Designing a minibinder against a DUF1436 family protein

The target is a DUF1436 family protein from Pasteurellaceae, and the sequence used here may be one domain of it. Its binding site combines a helical surface rich in phenylalanine, a hydrophobic loop, and strands bearing both nonpolar and acidic side chains. The binder is an 89-residue minibinder. All structures here are computed models, and all binding outcomes are predictions drawn from them, not measurements.

Target sequence: MSKSKSIFIEVNCDFILVTSLITGMLSMVNPDQDFIFNEVDISDLDLGRLIKEKLNESKEISFEEFQAIFNSEKMEGLQKNLEEEMKKHYGYKNKKSIYKDMSSLSLEQDDLCITISPLHQDSLDGSTGISLPDNSPLEFKYDKNISDEELGKAIRQALTYCTSIYR

Starting binder sequence: MSSGLIIIESVGPKVAFPSEEEAEEYAETLESLLRNKGFAVEVELVPLGTVIDEEDDKEHILYEQIVYHLDEDGRRLESARRDRRVFRL

A model of the two together, with the target as the first chain:
Amino acid sequence: MSKSKSIFIEVNCDFILVTSLITGMLSMVNPDQDFIFNEVDISDLDLGRLIKEKLNESKEISFEEFQAIFNSEKMEGLQKNLEEEMKKHYGYKNKKSIYKDMSSLSLEQDDLCITISPLHQDSLDGSTGISLPDNSPLEFKYDKNISDEELGKAIRQALTYCTSIYR
Amino acid sequence: MSSGLIIIESVGPKVAFPSEEEAEEYAETLESLLRNKGFAVEVELVPLGTVIDEEDDKEHILYEQIVYHLDEDGRRLESARRDRRVFRL
Repeated sequence: MSKSKSIFIEVNCDFILVTSLITGMLSMVNPDQDFIFNEVDISDLDLGRLIKEKLNESKEISFEEFQAIFNSEKMEGLQKNLEEEMKKHYGYKNKKSIYKDMSSLSLEQDDLCITISPLHQDSLDGSTGISLPDNSPLEFKYDKNISDEELGKAIRQALTYCTSIYR
Repeated sequence: MSSGLIIIESVGPKVAFPSEEEAEEYAETLESLLRNKGFAVEVELVPLGTVIDEEDDKEHILYEQIVYHLDEDGRRLESARRDRRVFRL
């Protein structure tokens, strides 16, 4: 049976952050990863490598594991601590400074494909998928064996489709 | 107040249960977990058919999981049925 792997990609003017996800009842941040703020001008090749590394860290977890992790002390404050690191490193004053100009992608991999989904920012720190006129999702599919460099290019292309209520 | 974590809401995690009662309990559990974090949501499992579970060799009912976000009046936001929503809690 195929297993889905999932990551989330965030890009603003200062950094690219690629976050590995774990999937139980929902997908959520994998609390056991390193959060590394990459330079926005990272090469396509290195970006593609990073994406594949983060996909390999992604996993499915049981119903019981999901509940335990979702409510855990490790998850509590994780996002707040990450935002405090962003503020310290880049000098942001608040959440608005971090997220106003941010673009986000969802990315999933199964046995056959990598699917990249540009998102619409519908609140400061929230986003939703984009629907085409026929109500199908806006997404780009690639063979799972796509080269690292072509994957990096695909990410940058997908980012050009992101939208926001602030832009 | 906690800034939270990223939750990617999607229509699509398929789950299978040996009975409708177990599916209902699962949906109620997820609904409660999300509501405890401050989300106004309803969780629905939509039956898709049956599958043979690899571990017990018995028929399970396969479901599509849908999380609906609710407006201030408790009505389902139409766009949430098929949208992937992402939050930072």

At the outset, the binder's first helix lays Y26, T29, L30, L33, L34 and K37 against a patch formed by target M25, L26, F63, F66, Q67 and F70. Binder residues 83 to 88, mostly in the fifth strand, run alongside the target's strands. Each candidate is made from the running best, initially the starting design, and every replacement is in the binder.

1. Introduced into the binder, R88V gives a predicted affinity that is essentially conserved. In the fifth strand, R88 forms a salt bridge with target E10, rests against target Q79 and Y99, and hydrogen-bonds to the backbone of target D125. Valine keeps none of these contacts. They may bring little net benefit, perhaps because charged groups must give up water to pair. The starting design remains the running best.

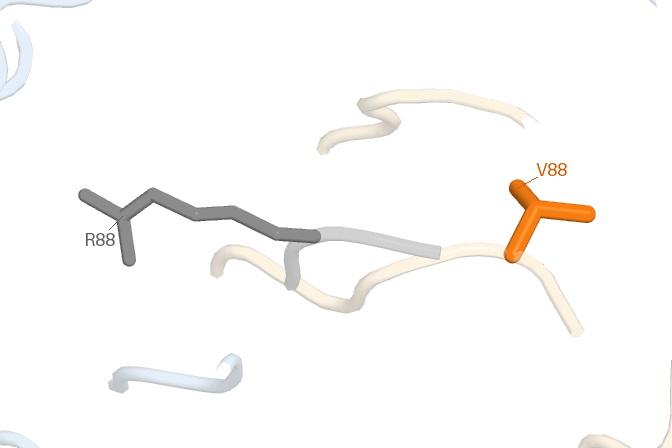
R88V, with the old binder overlaid on the new pose and no target residue near enough to draw; close-ups show the old side chain in gray, the new in orange and any target residues in blue. Each close-up shows one of several predicted models, with close polar atoms joined by dashes; a bond that most other predictions lack is treated as absent in the text.

2. Y26N/L34V/D83E, when compared with the running best, produces looser predicted binding. In the helix, Y26 lies against target M25 and F63, whereas asparagine retains only F63, and the shorter V34 hardly reaches target L26. In the loop, E83 loses the hydrogen bond that D83 makes to target T128. Binder V86 gains contact with target S127. Thinner hydrophobic packing is a plausible cause, but the three effects cannot be separated, and none of the replacements is kept.

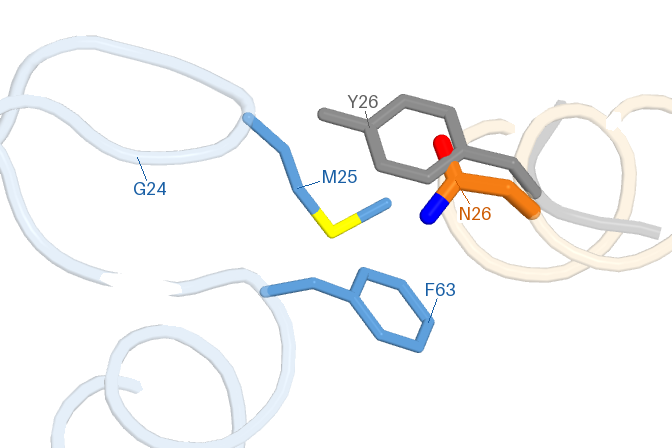
Y26N, shown with target G24, M25 and F63.

3. Against the target, the Y26Q variant is predicted to perform worse than the running best. Glutamine still meets target M25 and F63, and binder V86 again picks up target S127. Touching the same neighbors need not mean suiting them equally well: a broad aromatic ring probably complements methionine and phenylalanine better than a flexible, polar amide does. Y26 stays.

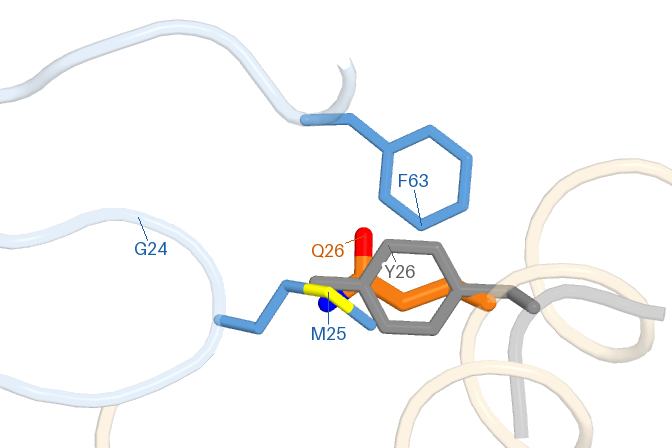
Y26Q beside target G24, M25 and F63.

4. The G4Q/Y26L/L33S variant looks, in the models, like a far worse binder than the running best. Helix residue L33 sits against target F66 and F70; serine keeps F70 and hydrogen-bonds to target Q67, but loses F66. Leucine at 26 still meets target M25 and F63, while loop position 4 only grazes the target before and after. Among other shifts, binder T29 loses its contact with target M25. The new hydrogen bond probably cannot repay the lost nonpolar surface, though L33S is not tested alone. The candidate is set aside.

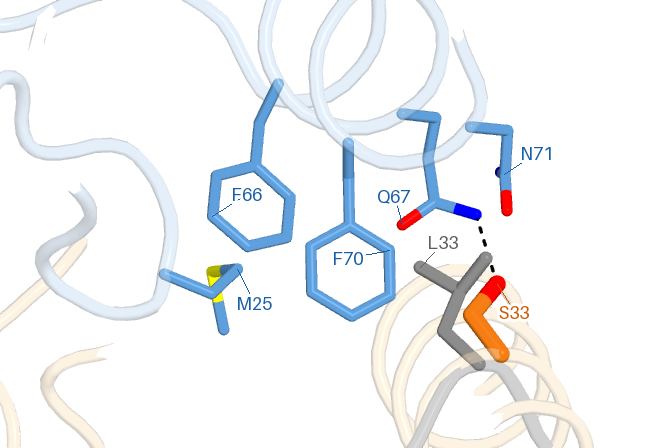
L33S among target M25, F66, Q67, F70 and N71.

5. The R88F variant's predicted binding to the target parallels that of the running best. Phenylalanine gives up arginine's contacts, including the salt bridge to target E10, and only brushes target Q79. Together with R88V, this suggests that a side chain can have many neighbors and still contribute little. With no clear gain from the change, R88 is retained.

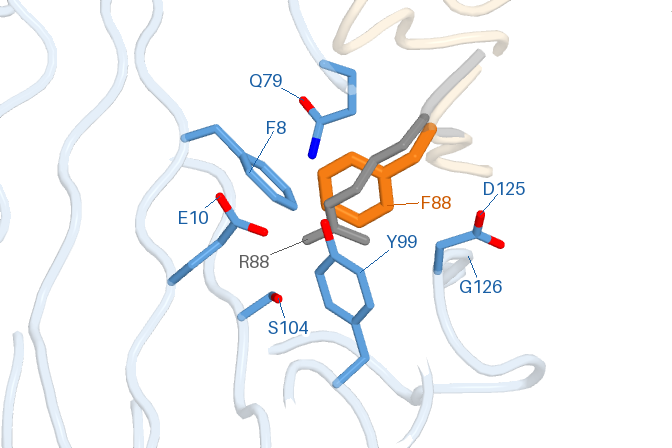
R88F with target F8, E10, Q79, Y99, S104, D125 and G126.

6. Introducing I6Y/I8V/V86N severely compromises the predicted affinity. Beforehand, I6 and I8 in the first strand lightly touch the target segment from L26 to M28, while V86 rests on target F8 and pairs its backbone with target S127. The variant cannot be placed reliably on the target, so there are no new contacts to interpret. Crowding by tyrosine, or a polar asparagine facing target F8, could be responsible, but both are conjecture. The running best is unchanged.

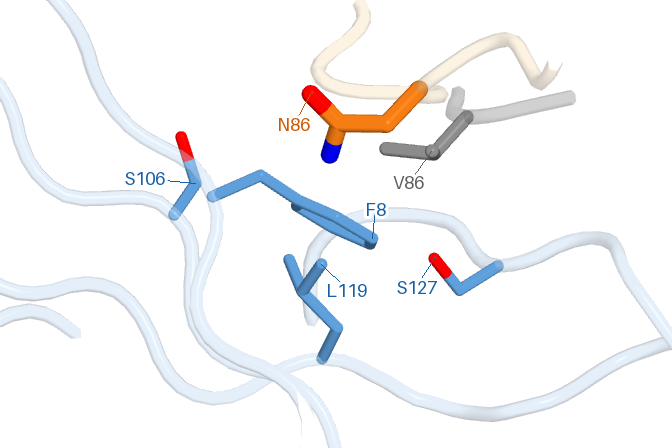
V86N, drawn with target F8, S106, L119 and S127.

7. Compared with the running best, S3G produces tighter predicted binding. In the loop near the binder's N terminus, serine only skims target Q79 and K80, whereas glycine makes a backbone-to-backbone hydrogen bond with Q79. Binder V86 also gains packing against target S127. Glycine can adopt backbone angles that are costly for other residues, which may let this loop settle into position. S3G is carried forward in the new running best.

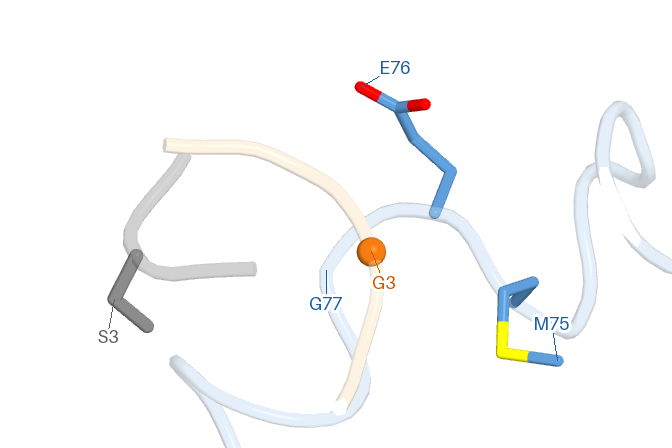
S3G near target M75, E76 and G77, with the old binder overlaid on the new pose.

8. Against the target, the S2K variant is expected to perform worse than the running best. Serine at this loop position makes glancing contact with target E76 and G77. Lysine does the same and also grazes target K80, without forming a salt bridge to E76. Repulsion between the lysines is possible, but such faint contacts do not really explain the result. S2 stays.

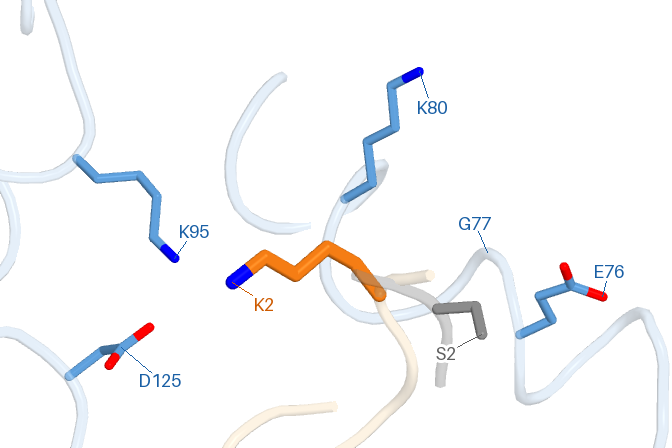
S2K with target E76, G77, K80, K95 and D125.

9. As modeled, the S2A/G3S/R84K variant looks like a worse binder than the running best. Restoring serine at 3 removes the backbone bond to target Q79, and A2 has only a faint contact with target G77. In the fifth strand, K84 preserves arginine's salt bridge to target E108 and its backbone bonds to target T128 and G129, but loses the hydrogen bonds to target S106 and S117. Nearby, binder R81 and R82 gain contacts, while binder D83 approaches the like-charged target E139. Candidate 7 suggests that losing glycine explains at least part of the decline. None of these replacements is kept.

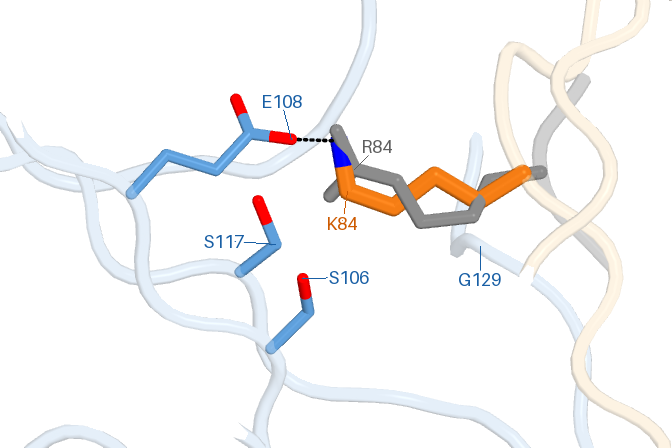
R84K facing target S106, E108, S117 and G129.

10. In predicted binding, the I6V/L30M/R84D variant underperforms the running best by a wide margin. D84 keeps the backbone bonds to target T128 and G129, but puts a negative charge beside target E108 where there had been a salt bridge. V6 holds on to target L26 and loses M28, while M30 meets target M25 and L26 as leucine does. Some contacts appear at the binder's ends, but its G3 and Q65 lose their hydrogen bonds to the target backbone. Charge reversal is a likely contributor, although it is not isolated here. The candidate is dropped.

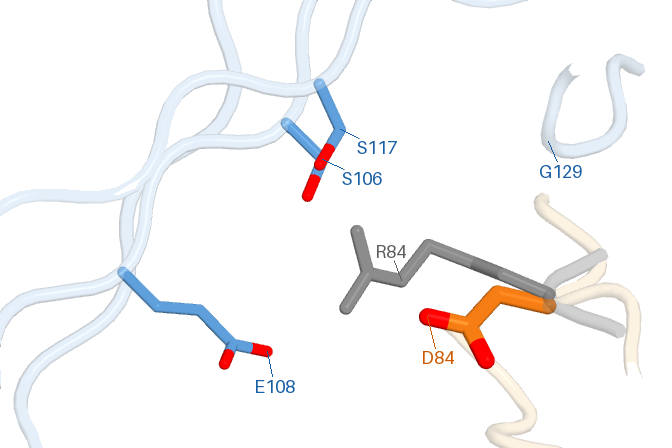
R84D facing target S106, E108, S117 and G129.

11. Introduced together, L34V/K37Q/L89S give a lower predicted affinity. As in candidate 2, valine at helix position 34 nearly loses touch with target L26. Q37 lies against target F70 as lysine does, and S89, at the C terminus, gives up a slight contact with target Q79. Binder I8 gains packing against target L26, and binder R84 loses its bond to target S117. Both candidates containing L34V fare worse, which hints that leucine's reach matters, though each carries other changes. The running best stands.

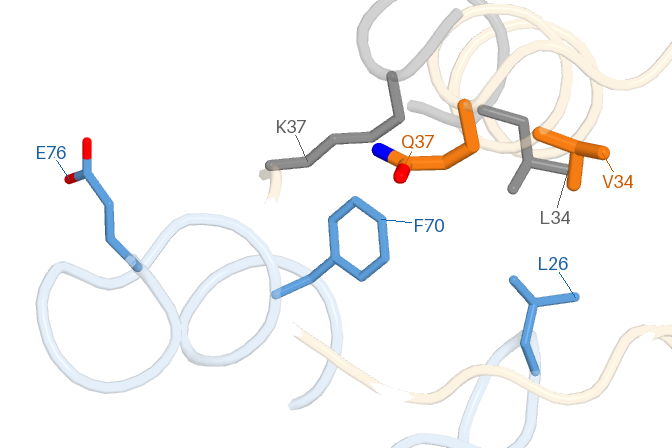
K37Q and L34V with target L26, F70 and E76.

12. I6L/R81P/R82N, set against the running best, produces tighter computed binding. In the first strand, I6 contacts target L26 and M28, whereas leucine contacts L26 and F70, and the neighboring binder L5 gains target T19. The loop changes look modest: P81 brushes target N135 where arginine had no lasting contact, and N82 keeps the contact with target P137. Leucine branches farther from the backbone than isoleucine and may fit this hydrophobic patch better, while proline may stiffen the loop. The credit belongs to the set, and all three join S3G in the running best.

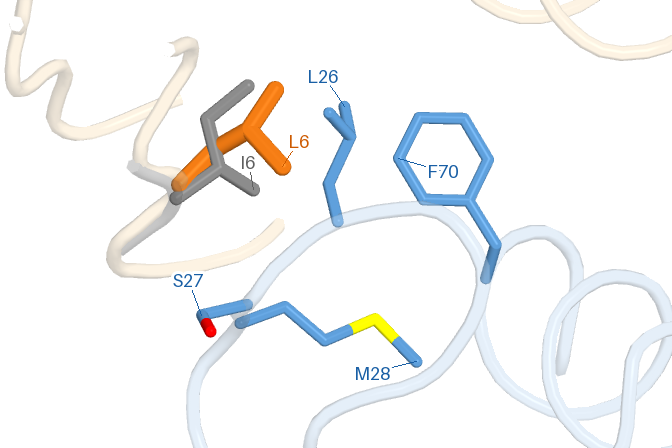
I6L among target L26, S27, M28 and F70.

13. Against the target, the L6W/Y26W/N82W variant is predicted to perform far worse than the running best. W6 keeps target F70 but trades L26 for M28 and M75. W26 retains target M25 and F63, and W82 spreads beyond target P137 onto G129, I130, S131 and S136, with a hydrogen bond to the N135 backbone. Binder R88 gains contacts too, yet binder G3, L5 and R84 lose their links to target Q79, T19 and S117, respectively. The bulky rings may displace the binder's N-terminal segment, so that added contact comes at the expense of fit. None is adopted.

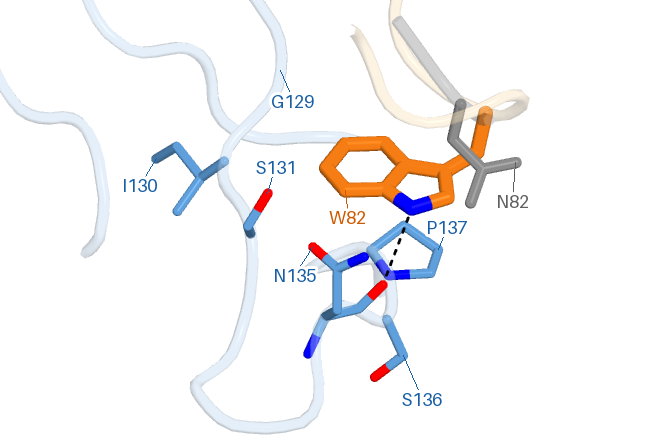
N82W alongside target G129, I130, S131, N135, S136 and P137.

14. The E9D variant looks, by prediction, like a better binder than the running best. In the first strand, E9 holds its negative charge close to target E108. Aspartate has the same charge but is one methylene shorter, and it makes no persistent target contact. The gain probably reflects reduced repulsion, and it comes even though binder R84 loses its hydrogen bond to target S117. E9D is carried forward.

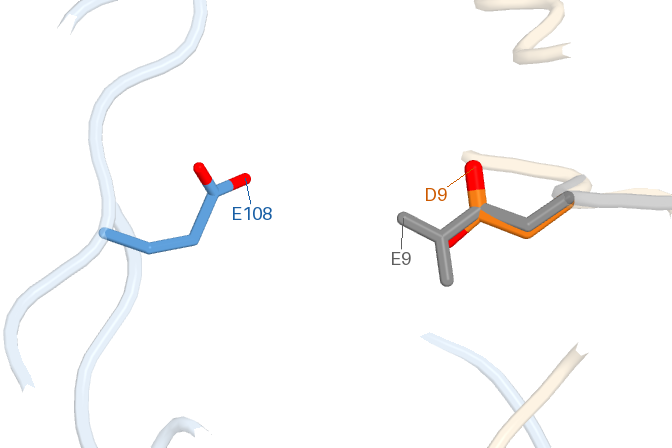
E9D, shown with target E108.

15. The R84L variant's predicted binding falls below that of the running best. Leucine preserves the backbone pairing with target G129 but cannot supply arginine's salt bridge to target E108 or its hydrogen bond to target S106. Because this replacement is made alone, it gives the clearest evidence that the side chain at 84 contributes, probably through these polar contacts. R84 is retained.

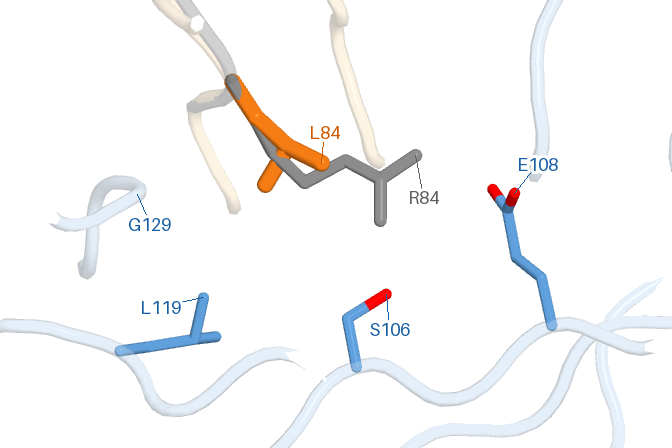
R84L with target S106, E108, L119 and G129.

The best design overall is candidate 14, which carries S3G/I6L/E9D/R81P/R82N relative to the start. It is predicted to bind far better than the starting design, and its interface is modeled with confidence.

Final binder sequence: MSGGLLIIDSVGPKVAFPSEEEAEEYAETLESLLRNKGFAVEVELVPLGTVIDEEDDKEHILYEQIVYHLDEDGRRLESAPNDRRVFRL

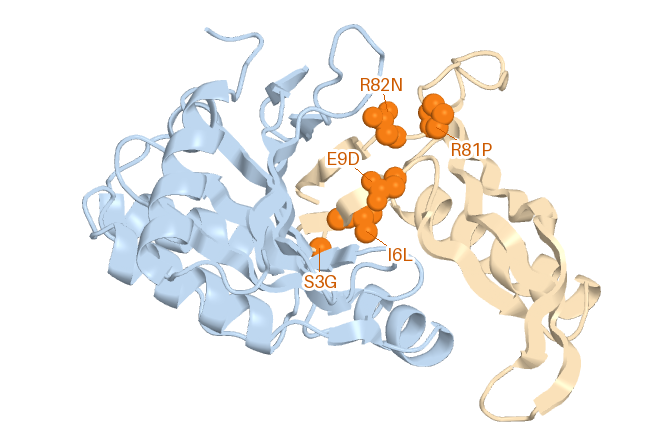
The whole final complex, with the target in pale blue, the binder in pale orange and the side chains that differ from the start as orange spheres.

Against this target, the predictions favor well-fitted hydrophobic cover over M25, L26, F63, F66 and F70. The binder supplies it with tyrosine at 26 and leucines at 6, 30, 33 and 34. The evidence is most direct for Y26, since the leucines change only in combinations. Backbone pairing accompanies this packing: binder L5 and I7 bond to target V29 and S27, binder R84 and V86 bond to target G129 and S127, and the nonpolar L5 and V86 both rest on target F8.

Near target E108, the predictions favor arginine at binder position 84 and the shorter aspartate over glutamate at 9. At the N terminus they favor glycine at 3, which bonds to target Q79, and serine over lysine at 2, while position 88 accepts arginine, valine or phenylalanine about equally. They argue against small or polar substitutes on the hydrophobic face, several bulky aromatics added at once, and any acidic side chain that reaches toward target E108.